# Designing a minibinder for cytokinin riboside 5'-monophosphate phosphoribohydrolase

The target is cytokinin riboside 5'-monophosphate phosphoribohydrolase from Bdellovibrio sp. NC01.

Target sequence: MKRICVYCASSTGTNPNFAKVAKELGHLLAQKNIELVYGGANVGIMGILADAVMEKGGKVIGVMPQKLVDIEKAHKNLPDLRIVNDMHERKATMAALADAFIALPGGFGTLEELFEVLTWAQIGYHQKPIAIIDVDGFYSHLQQFVDHATAVGLVKPETAKGFELSFSASEGLAKLLKET

Starting binder: SAARRRRERLAKMLDMLELFSAFMDMMAERLERDPDASEEDKRGAREMAEMYRSKVREYRAKLRAQ

Modelled complex:
């Protein structure tokens, strides 16, 4: 396992445990000599995560579309910030660099990224493992929705298995390392 | 055959898009009823939900054309 792509929020949210888990994950990645691939912002959970990796001597690759550099406040302290043409290239570049994926709590952009990478796995575009790290029930509504859709026969059990939650940074990382 | 594999990939993609679109609709509806949600958040959720409904329609059309 060389690199992990992490999807997370450009804000910090109201629960201080969102930032705490992101910091724990960043420290664990650095400790295990795993490079972070992320969206390249210096704000919110994204900034906290990247800074946590770097403060422990780990490596970070940020990927940012030119049009979003000012809007998402590109992390100018990154040694490796890659500017791409659009969101499609951003997501493709992040996925190509990574051996595995993590979703932390985040907004609709994070959810869209999570669903896309899960879809790619379902259709066979990749075999890379995916972890969803829940923090204090943030993902409980998604899990309830998937469970209900499965129970009424609209989602296959094998598809629902891709939405399995981890409940700490260490548990999520352990899932990815075990599946490789 | 290659045509059969393409159809199967489109069907799986549509299944995932329909799941996500339904989830976005549910979240947008919840946000509309939340008195503490800003009008900007409500608008953003509606726009995202409509975007995924459009993607679902697009992929349904692609599947029918196969």
């Amino acid at each position: 396992m060389k690199r992990i792509c992490v999807y997370c929020a450009s804000s910090t949210g109201t629960n201080p445990n969102f930032a705490k888990v992101a910091k724990e994950l960043g420290h664990l990645l650095a400790q295990k000599n795993i490079e972070l691939v992320y969206g390249g912002a210096n704000v919110g959970i994204m900034g906290i995560l990247a800074d946590a990796v770097m403060e422990k001597g780990g490596k970070v690759i940020g990927v940012m579309p030119q049009k979003l550099v000012d809007i998402e406040k590109a992390h100018k302290n990154l040694p490796d910030l890659r500017i791409v043409n659009d969101m499609h290239e951003r997501k493709a570049t992040m996925a190509a660099l990574a051996d595995a994926f993590i979703a932390l709590p985040g907004g609709f952009g994070t959810l869209e990224e999570l669903f896309e990478v899960l879809t790619w796995a379902q259709i066979g575009y990749h075999q890379k493992p995916i972890a969803i790290i829940d923090v204090d029930g943030f993902y409980s509504h998604l899990q309830q929705f998937v469970d209900h859709a499965t129970a009424v026969g609209l989602v296959k059990p094998e598809t629902a298995k891709g939405f399995e939650l981890s409940f700490s940074a260490s548990e999520g990382l352990a899932k990815l390392l075990k599946e490789t | 055959s290659a045509a059969r594999r393409r159809r199967e990939r489109l069907a799986k993609m549509l299944d995932m898009l329909e799941l996500f679109s339904a989830f976005m609709d549910m979240m947008a509806e919840r946000l509309e009823r939340d008195p503490d949600a800003s009008e900007e958040d409500k608008r953003g959720a509606r726009e995202m939900a409509e975007m995924y409904r459009s993607k679902v329609r697009e992929y349904r059309a692609k599947l029918r054309a196969q």

None of these binders has been made or tested, and every structure and binding effect is a prediction.

## Phe23Leu

Problem: What happens when Phe23, in the starting binder's first helix, becomes leucine?

Solution: Predicted affinity is lower. Phe23 rests against the target's Leu142 and Phe145, whereas the leucine design cannot be placed reliably on the target. The smaller side chain may leave this hydrophobic patch underfilled. The starting binder remains the working design.

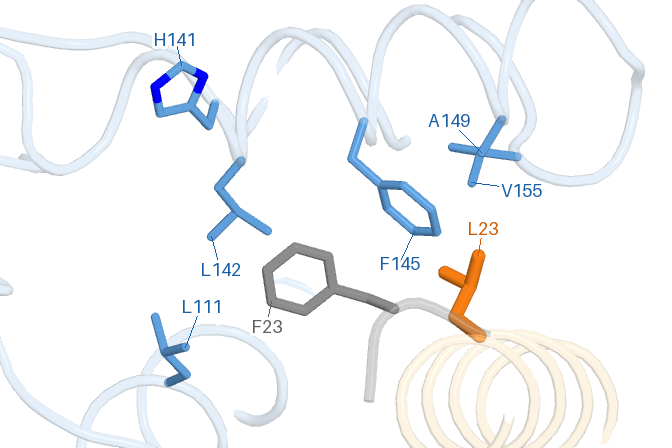
Phe23Leu near the target's Leu142 and Phe145, with the old side chain gray, the new one orange and target residues blue. Dashes in these pictures mark polar contacts in a single prediction; the description keeps to bonds found in a majority of the models.

## Met13Phe

Problem: How does the binder fare with phenylalanine in place of Met13, also in the first helix?

Solution: It is predicted to bind worse. Met13 lies against the target's Thr119 and Ile123, and with phenylalanine the binding arrangement becomes uncertain. A rigid ring may fit poorly where a flexible chain can adapt. Met13 stays.

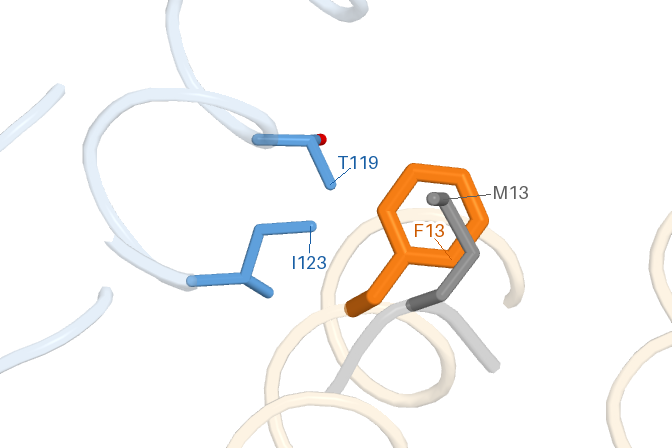
Met13Phe beside the target's Thr119 and Ile123.

## Met13Glu

Problem: What does glutamate do at the same position?

Solution: Predicted affinity decreases. No dependable model of the complex emerges, so the new contacts are unknown. Putting a charge where methionine covers the target's Thr119 and Ile123 plausibly costs hydration without supplying a partner charge. The working design is unchanged.

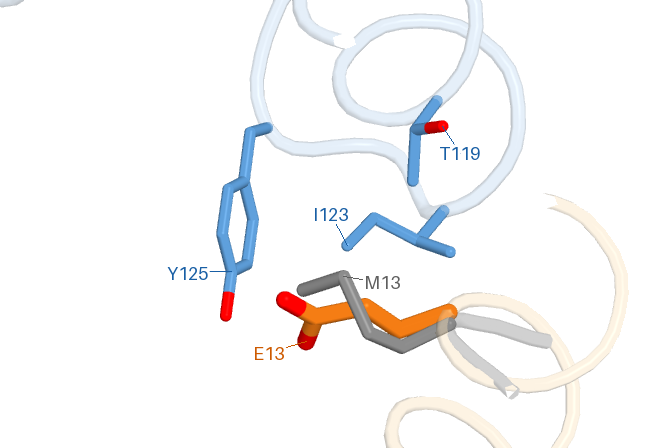
Met13Glu with the target's Thr119, Ile123 and Tyr125.

## Asp15Glu

Problem: What follows from lengthening the first helix's Asp15 to glutamate?

Solution: The result is a predicted gain. Asp15 has no lasting contact with the target, while Glu15 forms a hydrogen bond to the backbone of Lys156 in a target loop. The extra methylene probably brings the carboxylate within reach. Glu15 enters the working design.

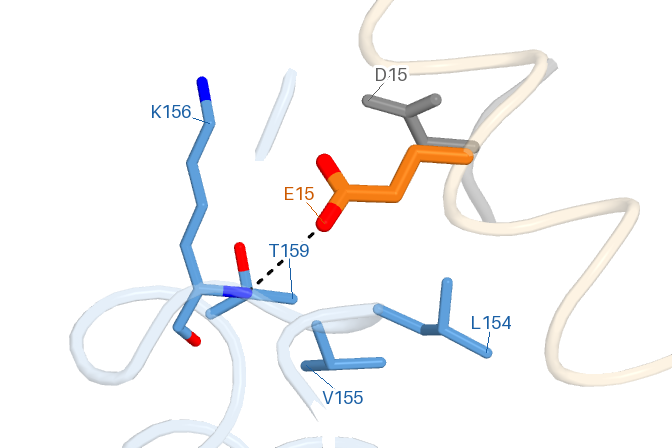
Asp15Glu near the target's Val155, Lys156 and Thr159.

## Lys12His

Problem: How does histidine compare with lysine at position 12 of the first helix?

Solution: Predicted binding is much weaker. Lys12 leans on the target's Ile123, and the histidine design has no trustworthy placement. Lysine's long, flexible chain can cover a nonpolar neighbor while keeping its charge in water, which a short, mostly neutral ring may be unable to imitate. Lys12 is retained.

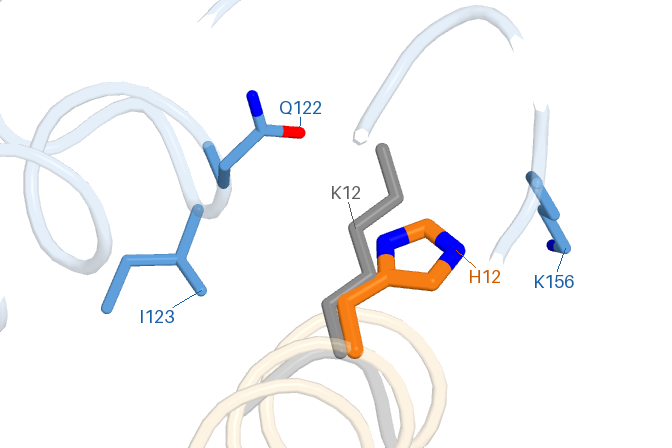
Lys12His, overlaid on the earlier design's pose, near the target's Gln122, Ile123 and Lys156.

## Phe20Ile

Problem: What is the effect of exchanging Phe20, midway along the first helix, for isoleucine?

Solution: Predicted affinity is far lower. The phenylalanine ring meets the target's Leu111 and Phe115, but with isoleucine it is unclear how the binder sits. Both side chains are hydrophobic, so the ring's reach and flat shape probably matter. Phe20 stays.

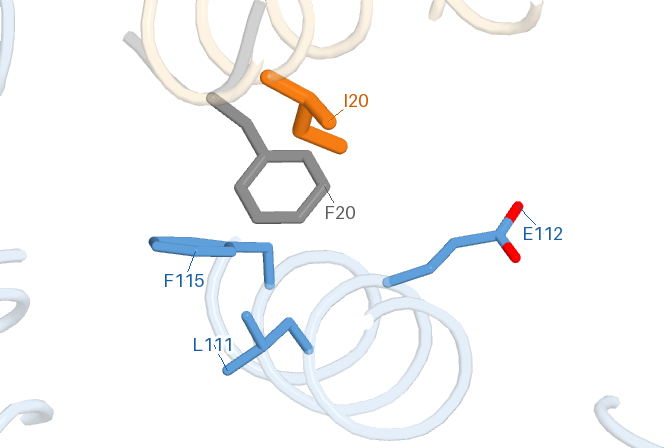
Phe20Ile with the target's Leu111, Glu112 and Phe115.

## Ala22Gly

Problem: What happens when the first helix's Ala22 becomes glycine?

Solution: Predicted affinity increases greatly. Ala22 sits against the target's Phe145, which Gly22 only grazes. Elsewhere, the binder's Phe23 gains contact with the target's Phe115 and His141, and Arg30 with His141, while Met16 loses contact with Phe115.

Glycine usually destabilizes a helix, but removing the methyl group may let this one settle more favorably against the target. Gly22 joins Glu15 in the working design.

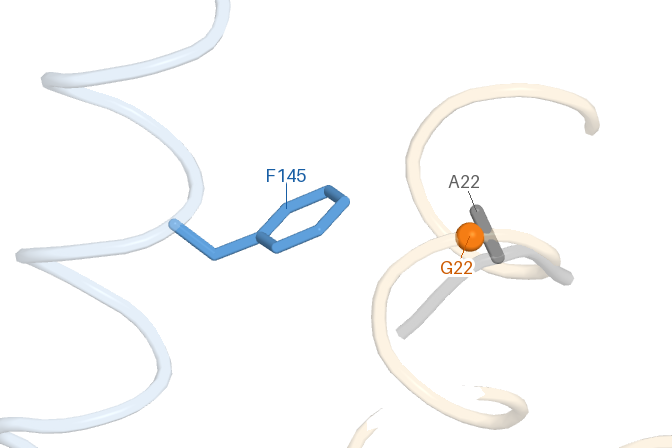
Ala22Gly opposite the target's Phe145.

## Met26Tyr

Problem: How does the design respond to tyrosine in place of Met26, one turn along from Gly22?

Solution: There is a predicted loss. Tyr26 preserves methionine's contact with the target's Phe145 and also touches and hydrogen-bonds to His141. The binder's Phe20 gains the target's Leu111 and Glu112, and Met27 gains Phe108.

However, Lys12 loses a hydrogen bond to the target's Thr159, Phe20 loses Phe163, and Phe23 loses Phe115. These shifts may outweigh the local additions. Met26 is kept.

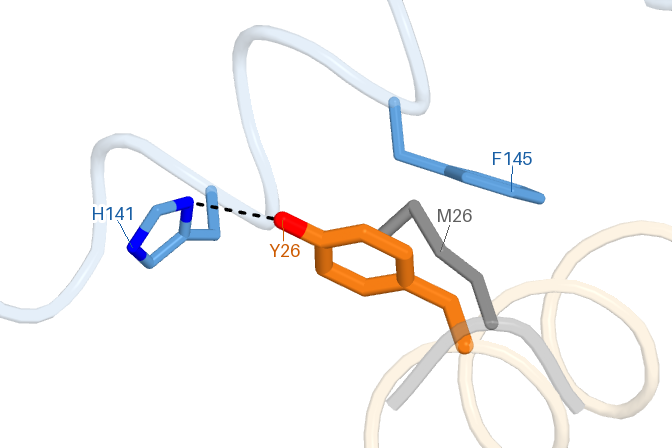
Met26Tyr beside the target's His141 and Phe145.

## Met51Lys

Problem: What does lysine do in place of Met51, in the binder's second helix?

Solution: This design is predicted to bind better. Met51 only brushes the target's Glu112, whereas Lys51 forms a salt bridge with it, and this charge pairing likely explains the benefit.

The first helix adjusts too. Met16 and Leu19 gain the target's Phe115, and Phe20 trades Phe163 for Leu111, while Lys12 loses its contact with Gln122 and its hydrogen bond to Thr159. The working design now carries Glu15, Gly22 and Lys51.

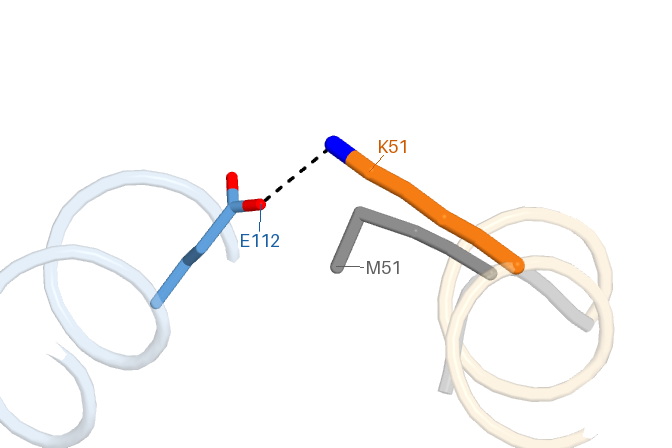
Met51Lys with the target's Glu112.

## Phe23Leu in the updated design

Problem: With those three replacements present, how does leucine fare at position 23?

Solution: Predicted affinity decreases sharply. Leu23 still touches the target's Phe145 but loses the phenylalanine's contact with Leu142. The binder's Met27 picks up the target's Phe108 and Leu111, apparently without compensating. Both leucine designs suggest that this site needs a larger side chain, and Phe23 remains.

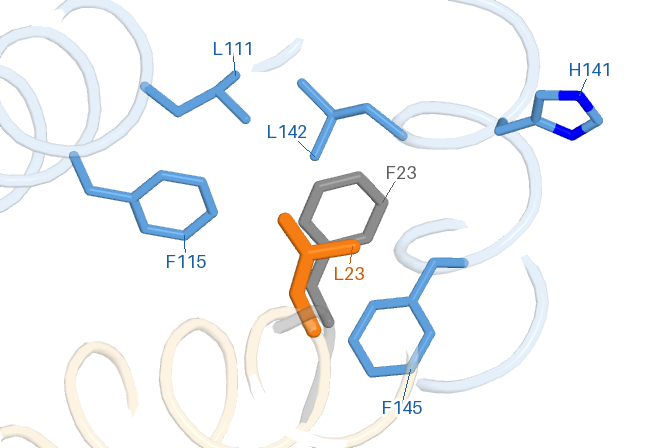
Phe23Leu among the target's Leu111, Phe115, His141, Leu142 and Phe145.

## Arg9Met

Problem: What changes when Arg9, early in the first helix, becomes methionine?

Solution: Predicted affinity is about the same. Both side chains lie against the target's Ile123, suggesting that arginine contributes here through its hydrocarbon stem more than its charge. The working design keeps Arg9.

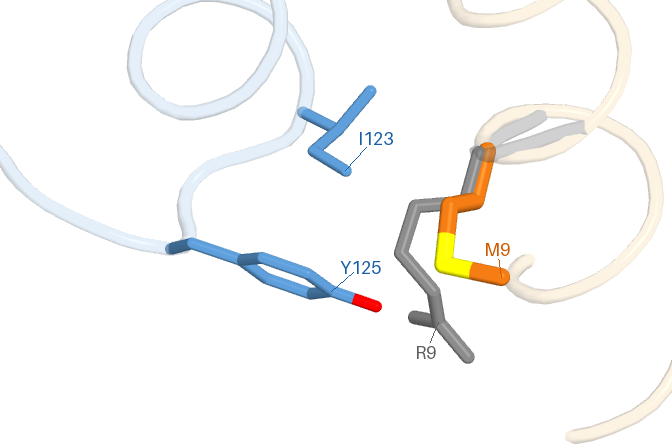
Arg9Met near the target's Ile123 and Tyr125.

## Tyr52Phe

Problem: What is the effect of replacing the second helix's Tyr52 with phenylalanine?

Solution: It brings a large predicted loss. Tyr52 touches the target's Glu112 and hydrogen-bonds to it. Phe52 keeps the contact and adds Phe115, but has no hydroxyl to make the bond.

The binder's Leu17, Phe20 and Met24 gain the target's Phe115, Phe163 and Leu111, respectively, while Arg9 loses Ile123 and both Met16 and Leu19 lose Phe115. The hydroxyl probably satisfies the target's carboxylate and helps hold the binder in register. Tyr52 stays.

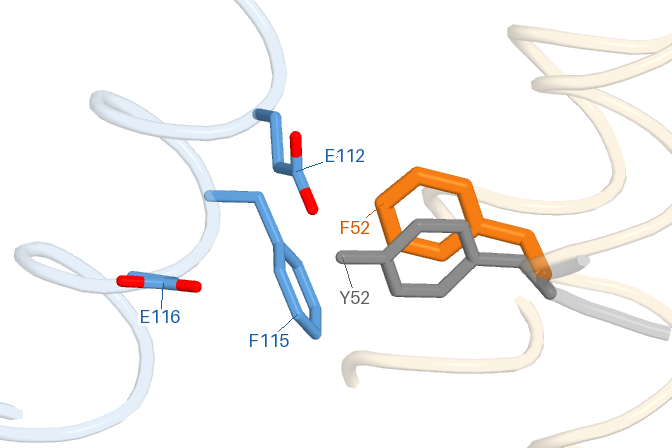
Tyr52Phe with the target's Glu112, Phe115 and Glu116.

## Phe23Val

Problem: How does valine perform at position 23 of the binder?

Solution: The design is predicted to bind far worse. Val23 touches the target's Leu142 and Phe145, just as phenylalanine does. The binder's Met26 also gains the target's His141, and Met27 gains Phe108 and Leu111. The contacts alone do not explain the loss, though valine, like leucine, presumably fills the space less fully. Phe23 is retained.

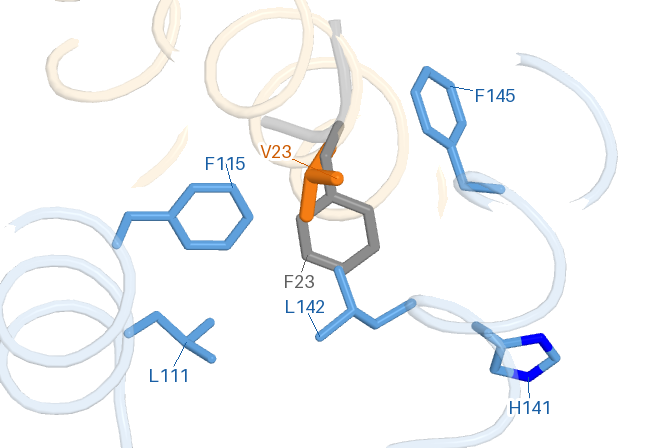
Phe23Val near the target's Phe115, Leu142 and Phe145.

## Phe20Arg

Problem: What happens with arginine at position 20, close to the target's Glu112?

Solution: Predicted binding is much weaker. Phe20 lies against the target's Leu111, Glu112 and Phe115, while the arginine design finds no well-defined placement. Despite the nearby acid, the site is largely nonpolar. Together with the isoleucine result, this suggests a preference for an aromatic ring, and Phe20 stays.

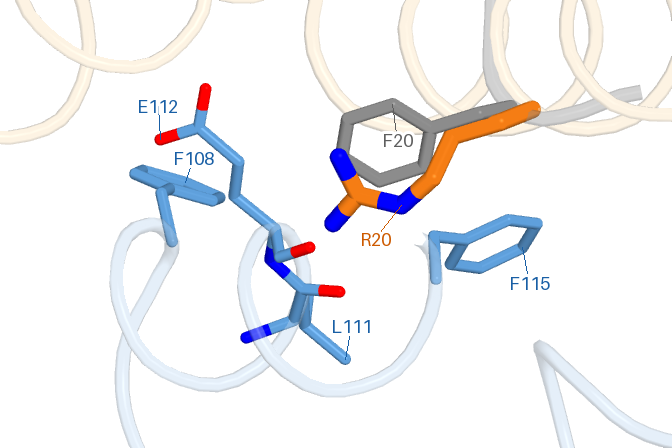
Phe20Arg, overlaid on the earlier design's pose, with the target's Phe108, Leu111, Glu112 and Phe115.

## Met13Ile

Problem: How does isoleucine compare with the binder's Met13?

Solution: Predicted affinity hardly changes. Ile13 keeps the contact with the target's Ile123 and gives up the one with Thr119. Set beside the phenylalanine and glutamate designs, this suggests that a medium-sized, nonpolar side chain suits the position. Met13 remains in the working design.

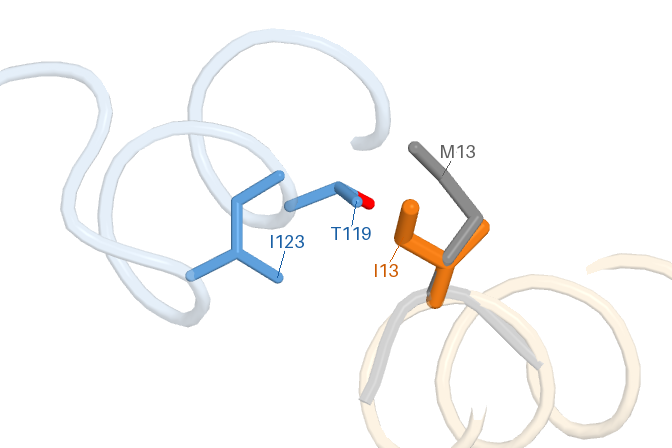
Met13Ile beside the target's Thr119 and Ile123.

## Met24Arg

Problem: What follows when Met24, in the first helix, becomes arginine?

Solution: Predicted affinity is much lower. Met24 covers the target's Phe108, and the arginine design cannot be positioned with any certainty. A bulky, charged group probably sits poorly where methionine provides a nonpolar surface. The replacement is dropped.

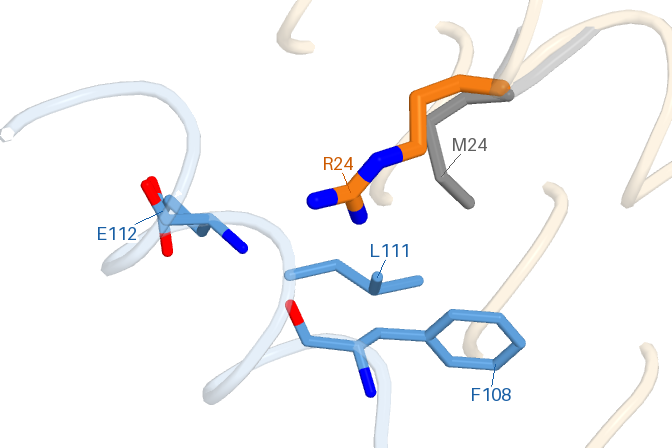
Met24Arg, overlaid on the earlier design's pose, near the target's Phe108, Leu111 and Glu112.

## Asp41Glu

Problem: What does lengthening Asp41 to glutamate do in the second helix?

Solution: Predicted binding is essentially unchanged. Either residue makes only glancing contact with the target's Phe108. Unlike at position 15, the longer side chain finds no hydrogen-bond partner on the target. Asp41 stays.

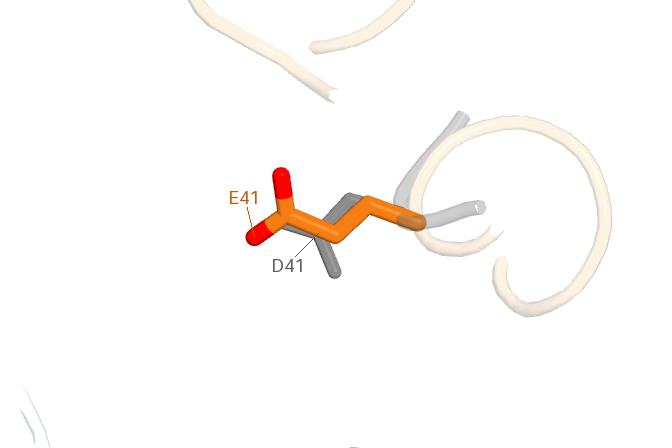
Asp41Glu, with no target residue close enough to be drawn.

## Met26Tyr in the updated design

Problem: How does tyrosine fare at position 26 now that the binder carries Lys51?

Solution: Predicted affinity stays about level. Tyr26 rests on the target's Phe145, as methionine does, without the hydrogen bond to His141 seen earlier. The same replacement can thus act differently in another background, although it offers no advantage in either. Met26 is kept.

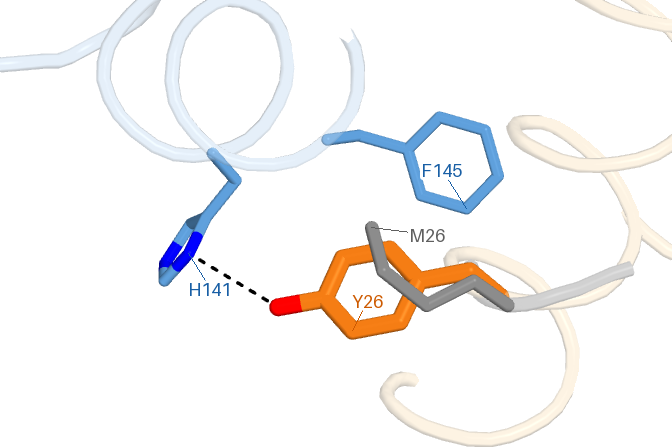
Met26Tyr with the target's His141 and Phe145.

## The resulting binder

The best design overall combines Asp15Glu, Ala22Gly and Met51Lys. It is predicted to bind far better than the starting binder, and its interface is modelled with confidence.

Final sequence: SAARRRRERLAKMLEMLELFSGFMDMMAERLERDPDASEEDKRGAREMAEKYRSKVREYRAKLRAQ

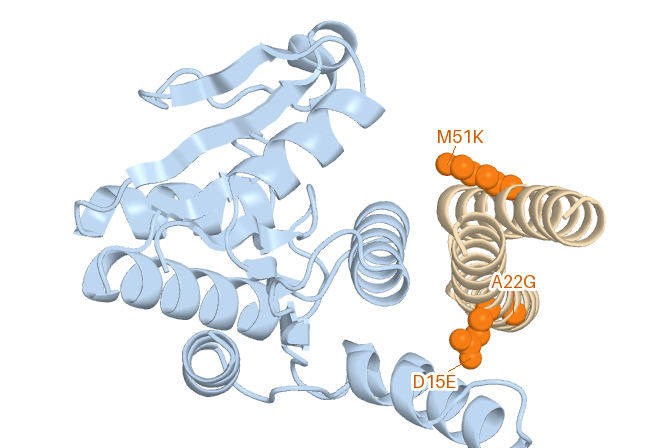
The whole final complex, with the target pale blue, the binder pale orange and side chains that differ from the start as orange spheres.

## What this target wants from a binder

The predictions favor a hydrophobic helix face laid across the target's nonpolar surface. The binder's Phe20 meets Leu111 and Phe115, and its Phe23 meets Leu142 and Phe145; both positions appear to need a large aromatic side chain. Met16 and Leu19, which were not varied, extend this core over the target's Phe115 and Phe163. Methionine suits binder position 24 over Phe108, and methionine or isoleucine suits position 13 beside Ile123. Opposite the target's Phe145, glycine is strongly favored over alanine at position 22.

Around the core, the predictions favor polar groups that reach specific partners. The binder's Lys51 and Tyr52 engage the target's Glu112 through a salt bridge and a hydrogen bond. Glu15 bonds to the target's Lys156 backbone and Thr159, and Arg30 to His141. Lysine is favored at binder position 12, while positions 9 and 41 tolerate the replacements tried.

The changes to avoid, by these predictions, are smaller aliphatic side chains at binder positions 20 and 23, glutamate or phenylalanine at 13, arginine at 20 or 24, histidine at 12, and removal of the Tyr52 hydroxyl. Tyrosine at 26 brings no predicted benefit, even when it adds a hydrogen bond, so each new contact needs weighing against what shifts across the rest of the interface.